Biochemist: The target is methylated-DNA--[protein]-cysteine S-methyltransferase from Anaerococcus: MKYAFYKSRIGILKFSYDKKIESISLVKKSNALSERTPATDKVFGQIEEYLRGERKEFTIYDLLEIMGTDFQKEVIKELRNIPYGEKSTYKKVAKNINRKKATRAVANAIGRNPFFIIYPCHRVIRSDGKIGGFAYGVEVKRFLLKLES

The starting antibody Fv is: VH: EVQLQESGPSLVKPSQTLSLTCSVTGDSITFNFWSWIRKFPGNKLEYMGYILDTGYAKYHPSLKSRISITRDTSKNQHYLQLSSVTTEDTATYYCANLNFGYWGEGTLVTVSA VL: DIVLTQSPATLSVTPGDSVSLSCRASQSVSYFLHWYQQKSHESPRLLIKYASRSVSGIPSRFSGSGSGTDFTLSINSVETEDFGMYFCQQNLNNPWTFGGGTKLEIK

A model of the two together, with the target as the first chain:
Amino acid sequence: MKYAFYKSRIGILKFSYDKKIESISLVKKSNALSERTPATDKVFGQIEEYLRGERKEFTIYDLLEIMGTDFQKEVIKELRNIPYGEKSTYKKVAKNINRKKATRAVANAIGRNPFFIIYPCHRVIRSDGKIGGFAYGVEVKRFLLKLES
Amino acid sequence: EVQLQESGPSLVKPSQTLSLTCSVTGDSITFNFWSWIRKFPGNKLEYMGYILDTGYAKYHPSLKSRISITRDTSKNQHYLQLSSVTTEDTATYYCANLNFGYWGEGTLVTVSA
Amino acid sequence: DIVLTQSPATLSVTPGDSVSLSCRASQSVSYFLHWYQQKSHESPRLLIKYASRSVSGIPSRFSGSGSGTDFTLSINSVETEDFGMYFCQQNLNNPWTFGGGTKLEIK
Repeated sequence: MKYAFYKSRIGILKFSYDKKIESISLVKKSNALSERTPATDKVFGQIEEYLRGERKEFTIYDLLEIMGTDFQKEVIKELRNIPYGEKSTYKKVAKNINRKKATRAVANAIGRNPFFIIYPCHRVIRSDGKIGGFAYGVEVKRFLLKLES
Repeated sequence: EVQLQESGPSLVKPSQTLSLTCSVTGDSITFNFWSWIRKFPGNKLEYMGYILDTGYAKYHPSLKSRISITRDTSKNQHYLQLSSVTTEDTATYYCANLNFGYWGEGTLVTVSA
Repeated sequence: DIVLTQSPATLSVTPGDSVSLSCRASQSVSYFLHWYQQKSHESPRLLIKYASRSVSGIPSRFSGSGSGTDFTLSINSVETEDFGMYFCQQNLNNPWTFGGGTKLEIK
């Protein structure tokens, strides 16, 4: 497993990759060797464009690999269907993948999303309108929602 | 509930700098983009640029050498500066947040000798 | 720059008619196409966002459709208050651009 680190407006992005990029996470500091590649540069470039309000759709999904169970992959892929500037709910995501009685399991899978921003878990909120949790803190989630509003 | 109001001179001489202020009242914390748009005679609209609440600004390429969009968050104001104006810059200038559909009232600026 | 071409340039109708206004993009803007109305002596008003999404406070007689390069604003049963200019706007690609407008006027 190799890593690449990029400074961004929301903190340091840690890319984890082997052949393809397997996760992108937000960390407090670089704690390993940073080995940037043309692929990690391209994906980071699109994230930076998004954070500047310049990009609203991504074209780099073929550089990513979603790891996990078939259920986890199904949930993460459904996030892509939530349009920019809109919100969905955990219940609606569960319904859309024909798992309407599995809302808690769907929420857990969303919380384990390996590609925040690109697979837009920040667009999923609670049915009561409350923001819900986020792997990198509610303040980052509020920032991403505000950016798209 | 949110209101935007443009202010500045209505007449500017060629080669001078056009300076406008957008004042925002109401809940400005919901805004992420602060935009400037102008409407030319003949109803042509031009998106001039925007500034994010982070301070990042993006400009129309044709204006990039002459335009500056800045902000003062303590005053809840945004500023447009357009240097080296010509009569072709005569237009009604609006500040806006397009994502929420809020526009200022607009201010006509005439560039003439 | 993405050019948005609106047609017709002018549309003369009687109140009660239903109408469709066209906006065509020079390249795909996906669903990032928005519709504005501007009446005389007023600021533009957002009618439809993201091609087809309703906006709070806008009468239900306004609706939008399309994606990619071909977009339509529909007004069912035009009212006298609807006369004015209509603009489409894209915000997918910088620079963000507006269409040339369609004037809706009384016949």

Structural biologist: Every structure and binding effect here is a computed prediction, not a measurement.

Biochemist: Numbering sequentially along the binder's heavy (HC) and light (LC) chains, how do HC L52F, HC Y56F and LC S30A affect the bound state?

Structural biologist: HC Leu52 and Tyr56 rest against target Arg52; HC Tyr56 and LC Ser30 hydrogen-bond to target Glu54 and Glu57, respectively. Predicted stability is about the same, so the starting design stays. Both bonds disappear, but HC Phe52 also reaches target Leu51 and HC Tyr50 switches its hydrogen bond to Glu54, perhaps compensating.

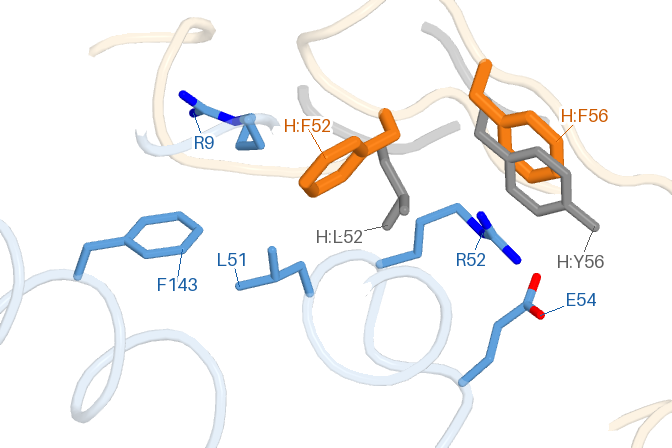
HC Y56F and L52F, old binder overlaid on the new pose, with old side chains gray, new ones orange, and target residues including Leu51, Arg52 and Glu54 blue. The close-ups each come from a single predicted structure, whose polar contacts are dashed; the text follows the consensus of the predictions, so the two can differ.

Biochemist: Should I expect HC L52D to boost binding?

Structural biologist: That removes the leucine against target Arg52. No, expect a decline. No reliable pose emerges, but the position may prefer a nonpolar side chain, even beside arginine.

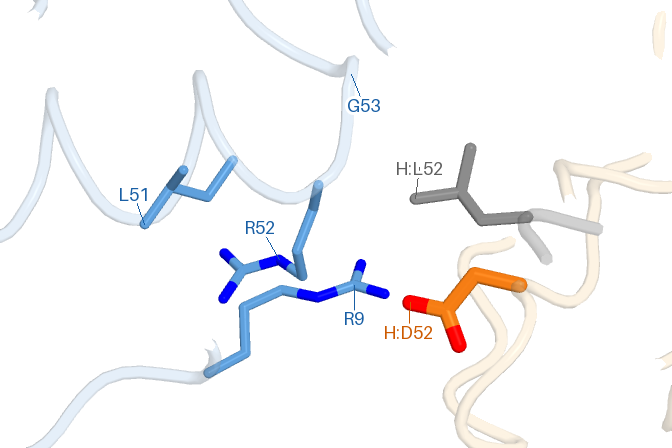
HC L52D with target Arg9, Leu51, Arg52 and Gly53.

Biochemist: Evaluate the effect of HC N32D and F33I on affinity.

Structural biologist: HC Asn32 grazes target Lys146 and Leu147, and HC Phe33 grazes target Gly53 and Leu147. Predicted affinity increases, and both edits carry forward. HC Asp32 forms a salt bridge with Lys146, while HC Ile33 makes only light contact. Charge pairing may help, though neither edit is tested alone.

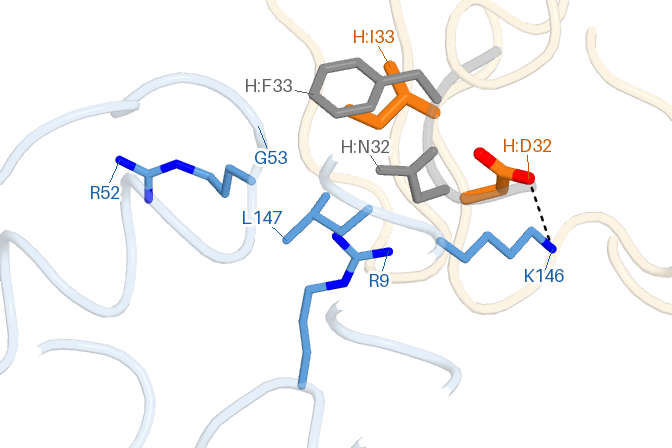
HC N32D and F33I near target Arg52, Lys146 and Leu147, old binder overlaid on the new pose.

Biochemist: How would you characterise the impact of HC K58R, HC G101E and LC S30K?

Structural biologist: In the best design so far, HC Lys58 skims target Glu54, LC Ser30 skims target Glu57, and HC Gly101 has no lasting contact. The modelled bound state is stabilised, so all three are kept. HC Arg58 and LC Lys30 form salt bridges with those respective glutamates, plausibly outweighing repulsion between HC Arg58 and target Arg52. HC Glu101 stays unengaged.

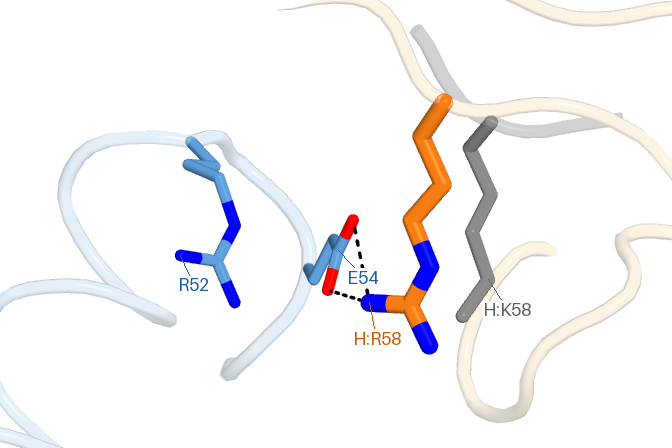
HC K58R with target Arg52 and Glu54.

Biochemist: Is LC N94R likely to strengthen binding?

Structural biologist: The asparagine hydrogen-bonds to target Glu54. Yes, a boost is predicted, and this mutant becomes the best design so far. Arginine lies against Glu54 and gives it a second salt bridge, probably the main benefit. LC Trp96 also settles against that glutamate, and LC Arg53 pairs with target Glu86.

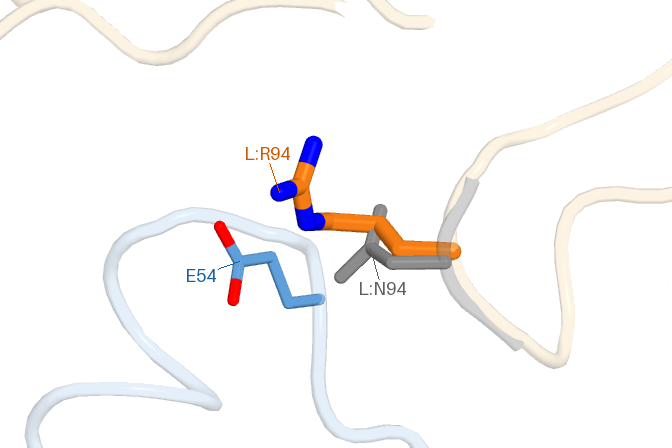
LC N94R with target Glu54.

Biochemist: What do HC D53Q and LC W96S do to affinity?

Structural biologist: HC Asp53 forms a salt bridge with target Arg9, and LC Trp96 leans on target Glu54. Computed affinity decreases sharply. There is no dependable pose to inspect; losing the charge, the large ring or both could be responsible.

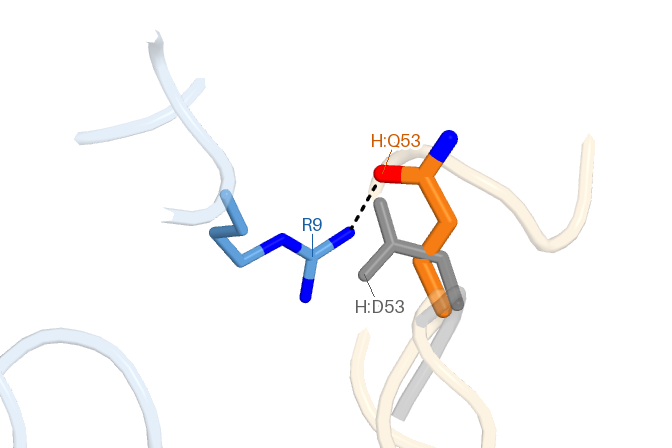
HC D53Q with target Arg9.

Biochemist: How does HC I33T affect the bound state?

Structural biologist: The isoleucine now nestles against target Arg9 and Arg52. The modelled complex is strongly destabilised. Threonine only brushes them, and HC Tyr50 loses its packing against Arg52. These arginines' long side chains seem to need nonpolar support that a smaller, polar residue cannot supply.

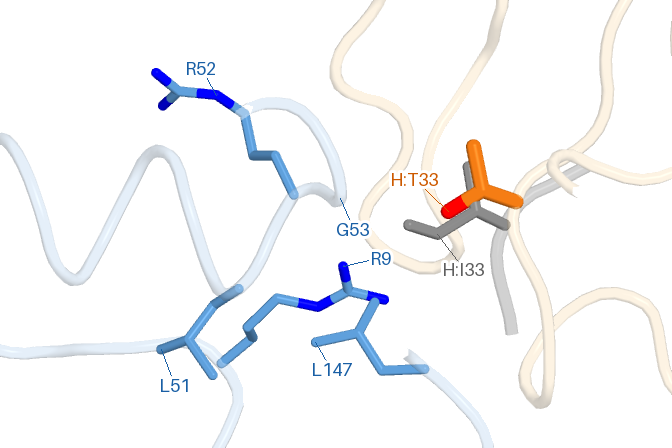
HC I33T with target residues including Arg9 and Arg52.

Biochemist: Should I expect tighter binding from HC D53W?

Structural biologist: The aspartate pairs with target Arg9. No, expect a steep decline. Tryptophan lies against target Arg9 and Phe143, but the salt bridge is gone, as is HC Tyr50's packing against target Arg52. Added surface apparently cannot replace the charge pair.

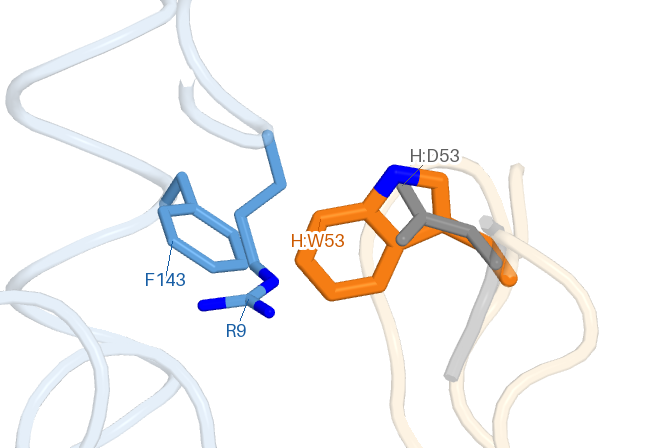
HC D53W with target Arg9 and Phe143.

Biochemist: Evaluate HC F31N with L98I for affinity.

Structural biologist: HC Phe31 sits against target Phe143, while HC Leu98 lightly touches target Arg52, Gly53 and Leu147. Predicted affinity falls greatly. HC Asn31 holds no steady contact, and HC Ile98 grazes only Arg52. Losing the aromatic pairing is a plausible cause, though the edits are not separated.

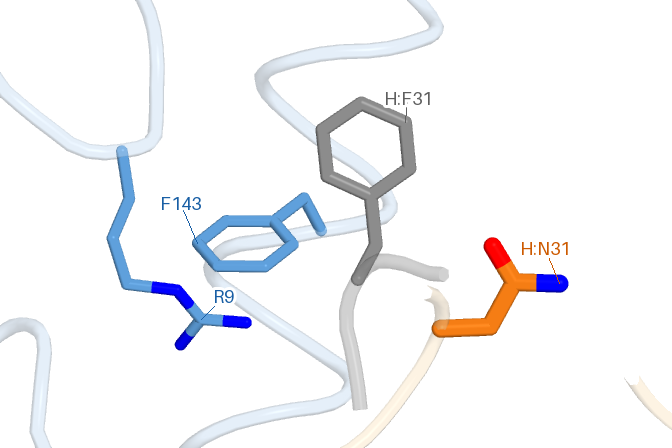
HC F31N with target Arg9 and Phe143.

Biochemist: What happens to the bound state with HC Y102D, LC Y50L and LC R53K?

Structural biologist: HC Tyr102 skims target Lys146. LC Tyr50 covers target Tyr84 and Gly85 and bonds to the Glu148 backbone; LC Arg53 bonds to the Gly85 backbone and pairs with target Glu86. The model is greatly destabilised. LC Leu50 and Lys53 keep some packing but lose those polar links, and HC Asp102 is unengaged. The lost links probably contribute.

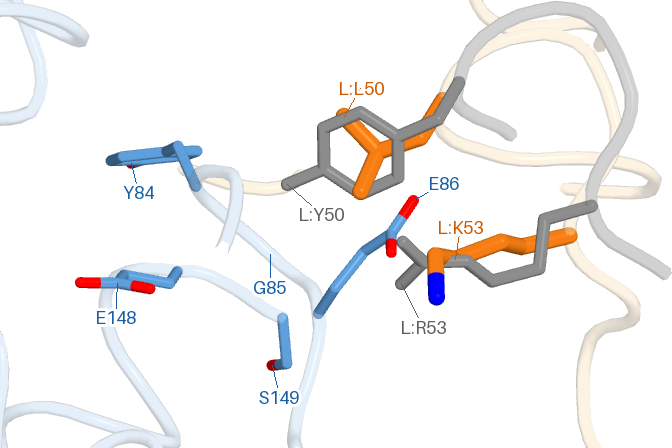
LC Y50L and R53K with target Tyr84, Gly85, Glu86 and Glu148.

Biochemist: Would HC N99F with LC N91L boost binding?

Structural biologist: HC Asn99 hydrogen-bonds to the target backbone at Lys146 and Ser149, and LC Asn91's backbone bonds to target Lys56. No, expect a large decline. The pose is uncertain, so I can only suggest that bulkier nonpolar groups suit these polar spots poorly.

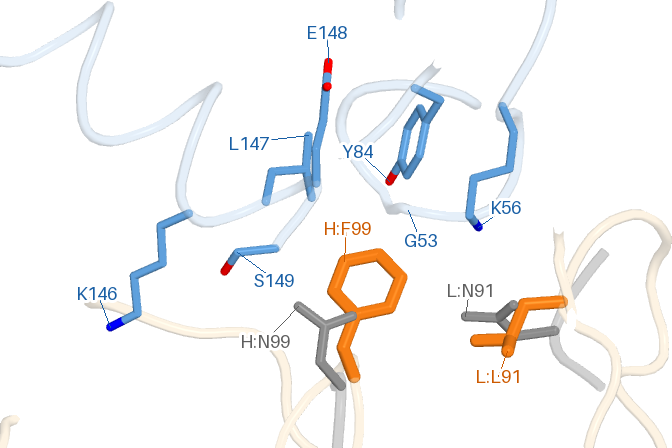
HC N99F and LC N91L with target residues including Lys56, Lys146 and Ser149.

Biochemist: How does affinity respond to LC K49R and Y50K?

Structural biologist: LC Lys49, in the framework, just reaches target Ser149; LC Tyr50 covers target Tyr84 and Gly85. Predicted affinity drops sharply. LC Arg49 remains marginal, while LC Lys50 keeps the bond to target Glu148's backbone but loses the packing. That suggests the ring matters.

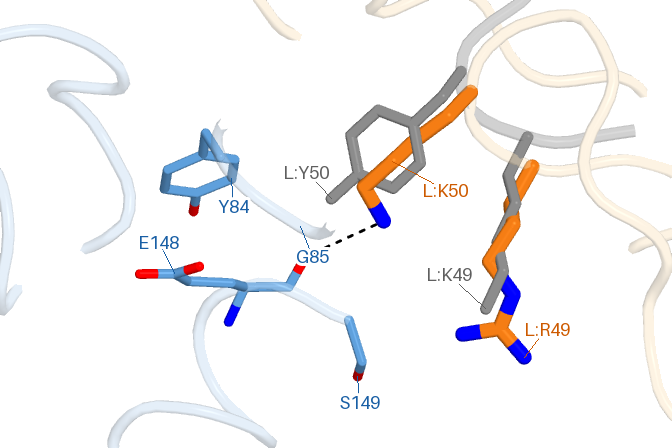
LC Y50K and K49R with target Tyr84, Gly85, Glu148 and Ser149.

Biochemist: How would you characterise the impact of LC N91V?

Structural biologist: The asparagine bonds through its backbone to target Lys56. The computed bound state is destabilised. Valine keeps that bond, so the contacts do not explain the loss.

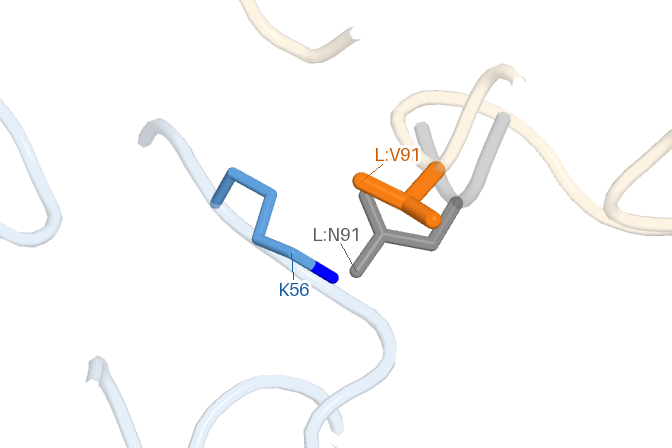
LC N91V with target Lys56.

Biochemist: Should I expect a boost from HC D32R, Y56F and L98Q?

Structural biologist: HC Asp32 now only grazes target Arg9 and Lys146, HC Tyr56 rests on target Arg52, and HC Leu98 makes glancing contacts. No, expect much weaker binding. HC Phe56 keeps its packing and HC Gln98 bonds to target Leu147's backbone, but HC Arg32 puts positive charge beside Lys146. Repulsion may contribute, as may LC Arg53 losing its salt bridge.

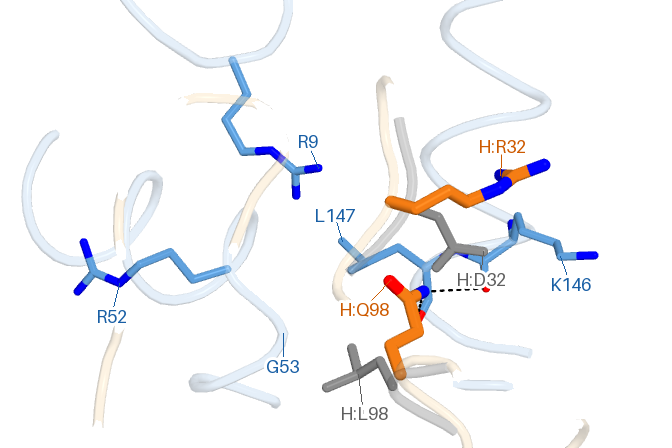
HC L98Q and D32R with target residues including Arg9, Lys146 and Leu147.

Biochemist: Evaluate the effect of HC L98V, LC F32Y and LC N91V.

Structural biologist: HC Leu98 touches the target lightly, LC Phe32 lies against target Lys56 and Tyr84, and LC Asn91 bonds to Lys56. Modelled affinity decreases greatly. LC Tyr32 adds a hydrogen bond to target Glu57 and LC Val91 keeps its backbone bond, but HC Val98 loses contact and HC Asn99 releases target Ser149. LC N91V, unfavourable alone, may explain part of this.

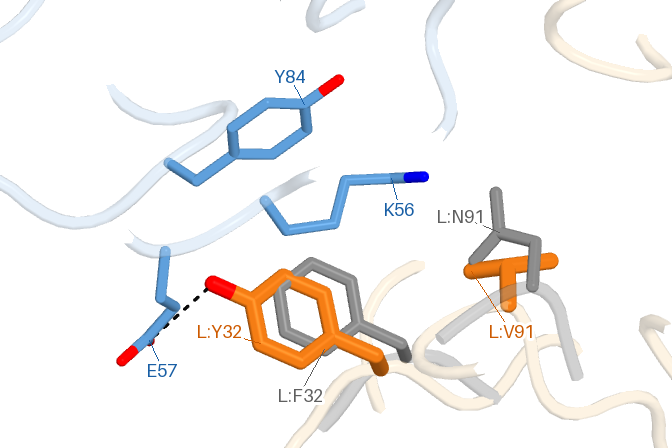
LC F32Y and N91V with target Lys56, Glu57 and Tyr84.

Biochemist: What does HC Y102H do to the bound state?

Structural biologist: The tyrosine scarcely reaches target Lys146. Predicted stability is essentially unaltered, and the edit is not kept. Histidine makes no lasting contact, suggesting a peripheral position. LC Arg53 loses its salt bridge here too, so that bridge may be dispensable.

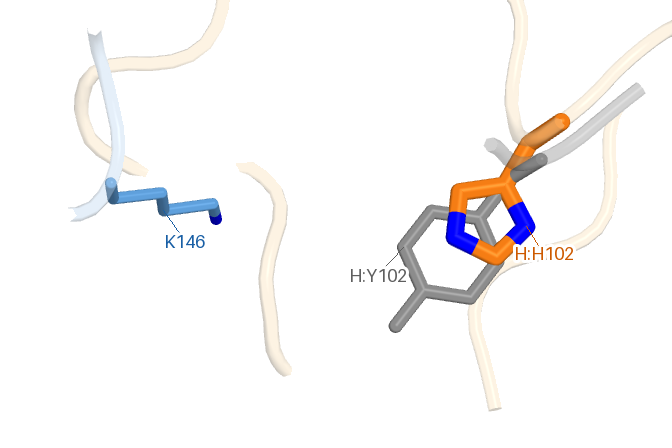
HC Y102H with target Lys146.

Biochemist: Is HC L98Y likely to improve binding?

Structural biologist: The leucine brushes target Arg52, Gly53 and Leu147. No, expect a decline. Tyrosine presses against Leu147 and bonds to target Lys146's backbone, but HC Tyr50 and LC Trp96 lose packing against target Arg52 and Glu54, respectively. The larger ring may unsettle its neighbours.

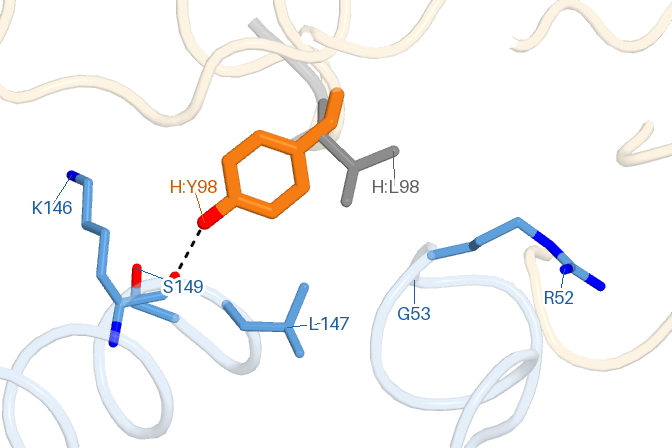
HC L98Y with target residues including Arg52, Lys146 and Leu147.

Biochemist: Which design is best overall?

Structural biologist: The mutant carrying HC N32D, F33I, K58R and G101E with LC S30K and N94R. It has a confidently modelled interface and is predicted to bind far better than the start: VH: EVQLQESGPSLVKPSQTLSLTCSVTGDSITFDIWSWIRKFPGNKLEYMGYILDTGYARYHPSLKSRISITRDTSKNQHYLQLSSVTTEDTATYYCANLNFEYWGEGTLVTVSA VL: DIVLTQSPATLSVTPGDSVSLSCRASQSVKYFLHWYQQKSHESPRLLIKYASRSVSGIPSRFSGSGSGTDFTLSINSVETEDFGMYFCQQNLNRPWTFGGGTKLEIK

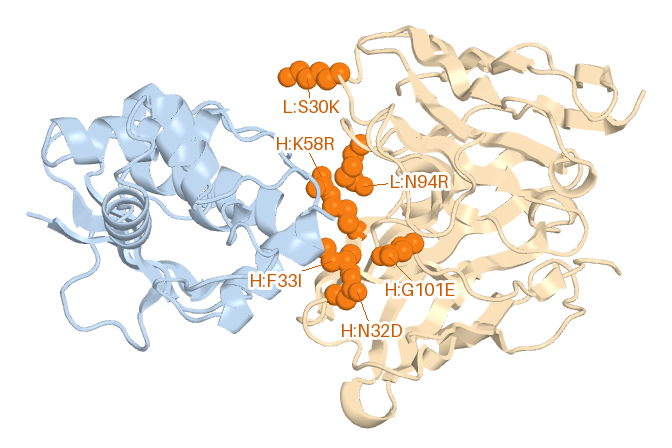
The final complex, target pale blue and binder pale orange, with side chains that differ from the start as orange spheres.

Biochemist: So what does this target want from a binder?

Structural biologist: The predictions favour matched charges: arginines at HC 58 and LC 94 for target Glu54, lysine at LC 30 for target Glu57, and aspartate at HC 53 for target Arg9. They also favour nonpolar side chains at HC 33 and 52 against target Arg9 and Arg52. Combined edits suggest keeping aromatic rings at HC 31 for target Phe143 and LC 50 for target Tyr84 and Gly85, plus asparagine at HC 99 for the target backbone.

They disfavour polar replacements at HC 33 or 52, tyrosine for HC Leu98, valine for LC Asn91 and, less certainly, positive charge beside target Lys146. An extra contact is no sure gain when it costs an existing one.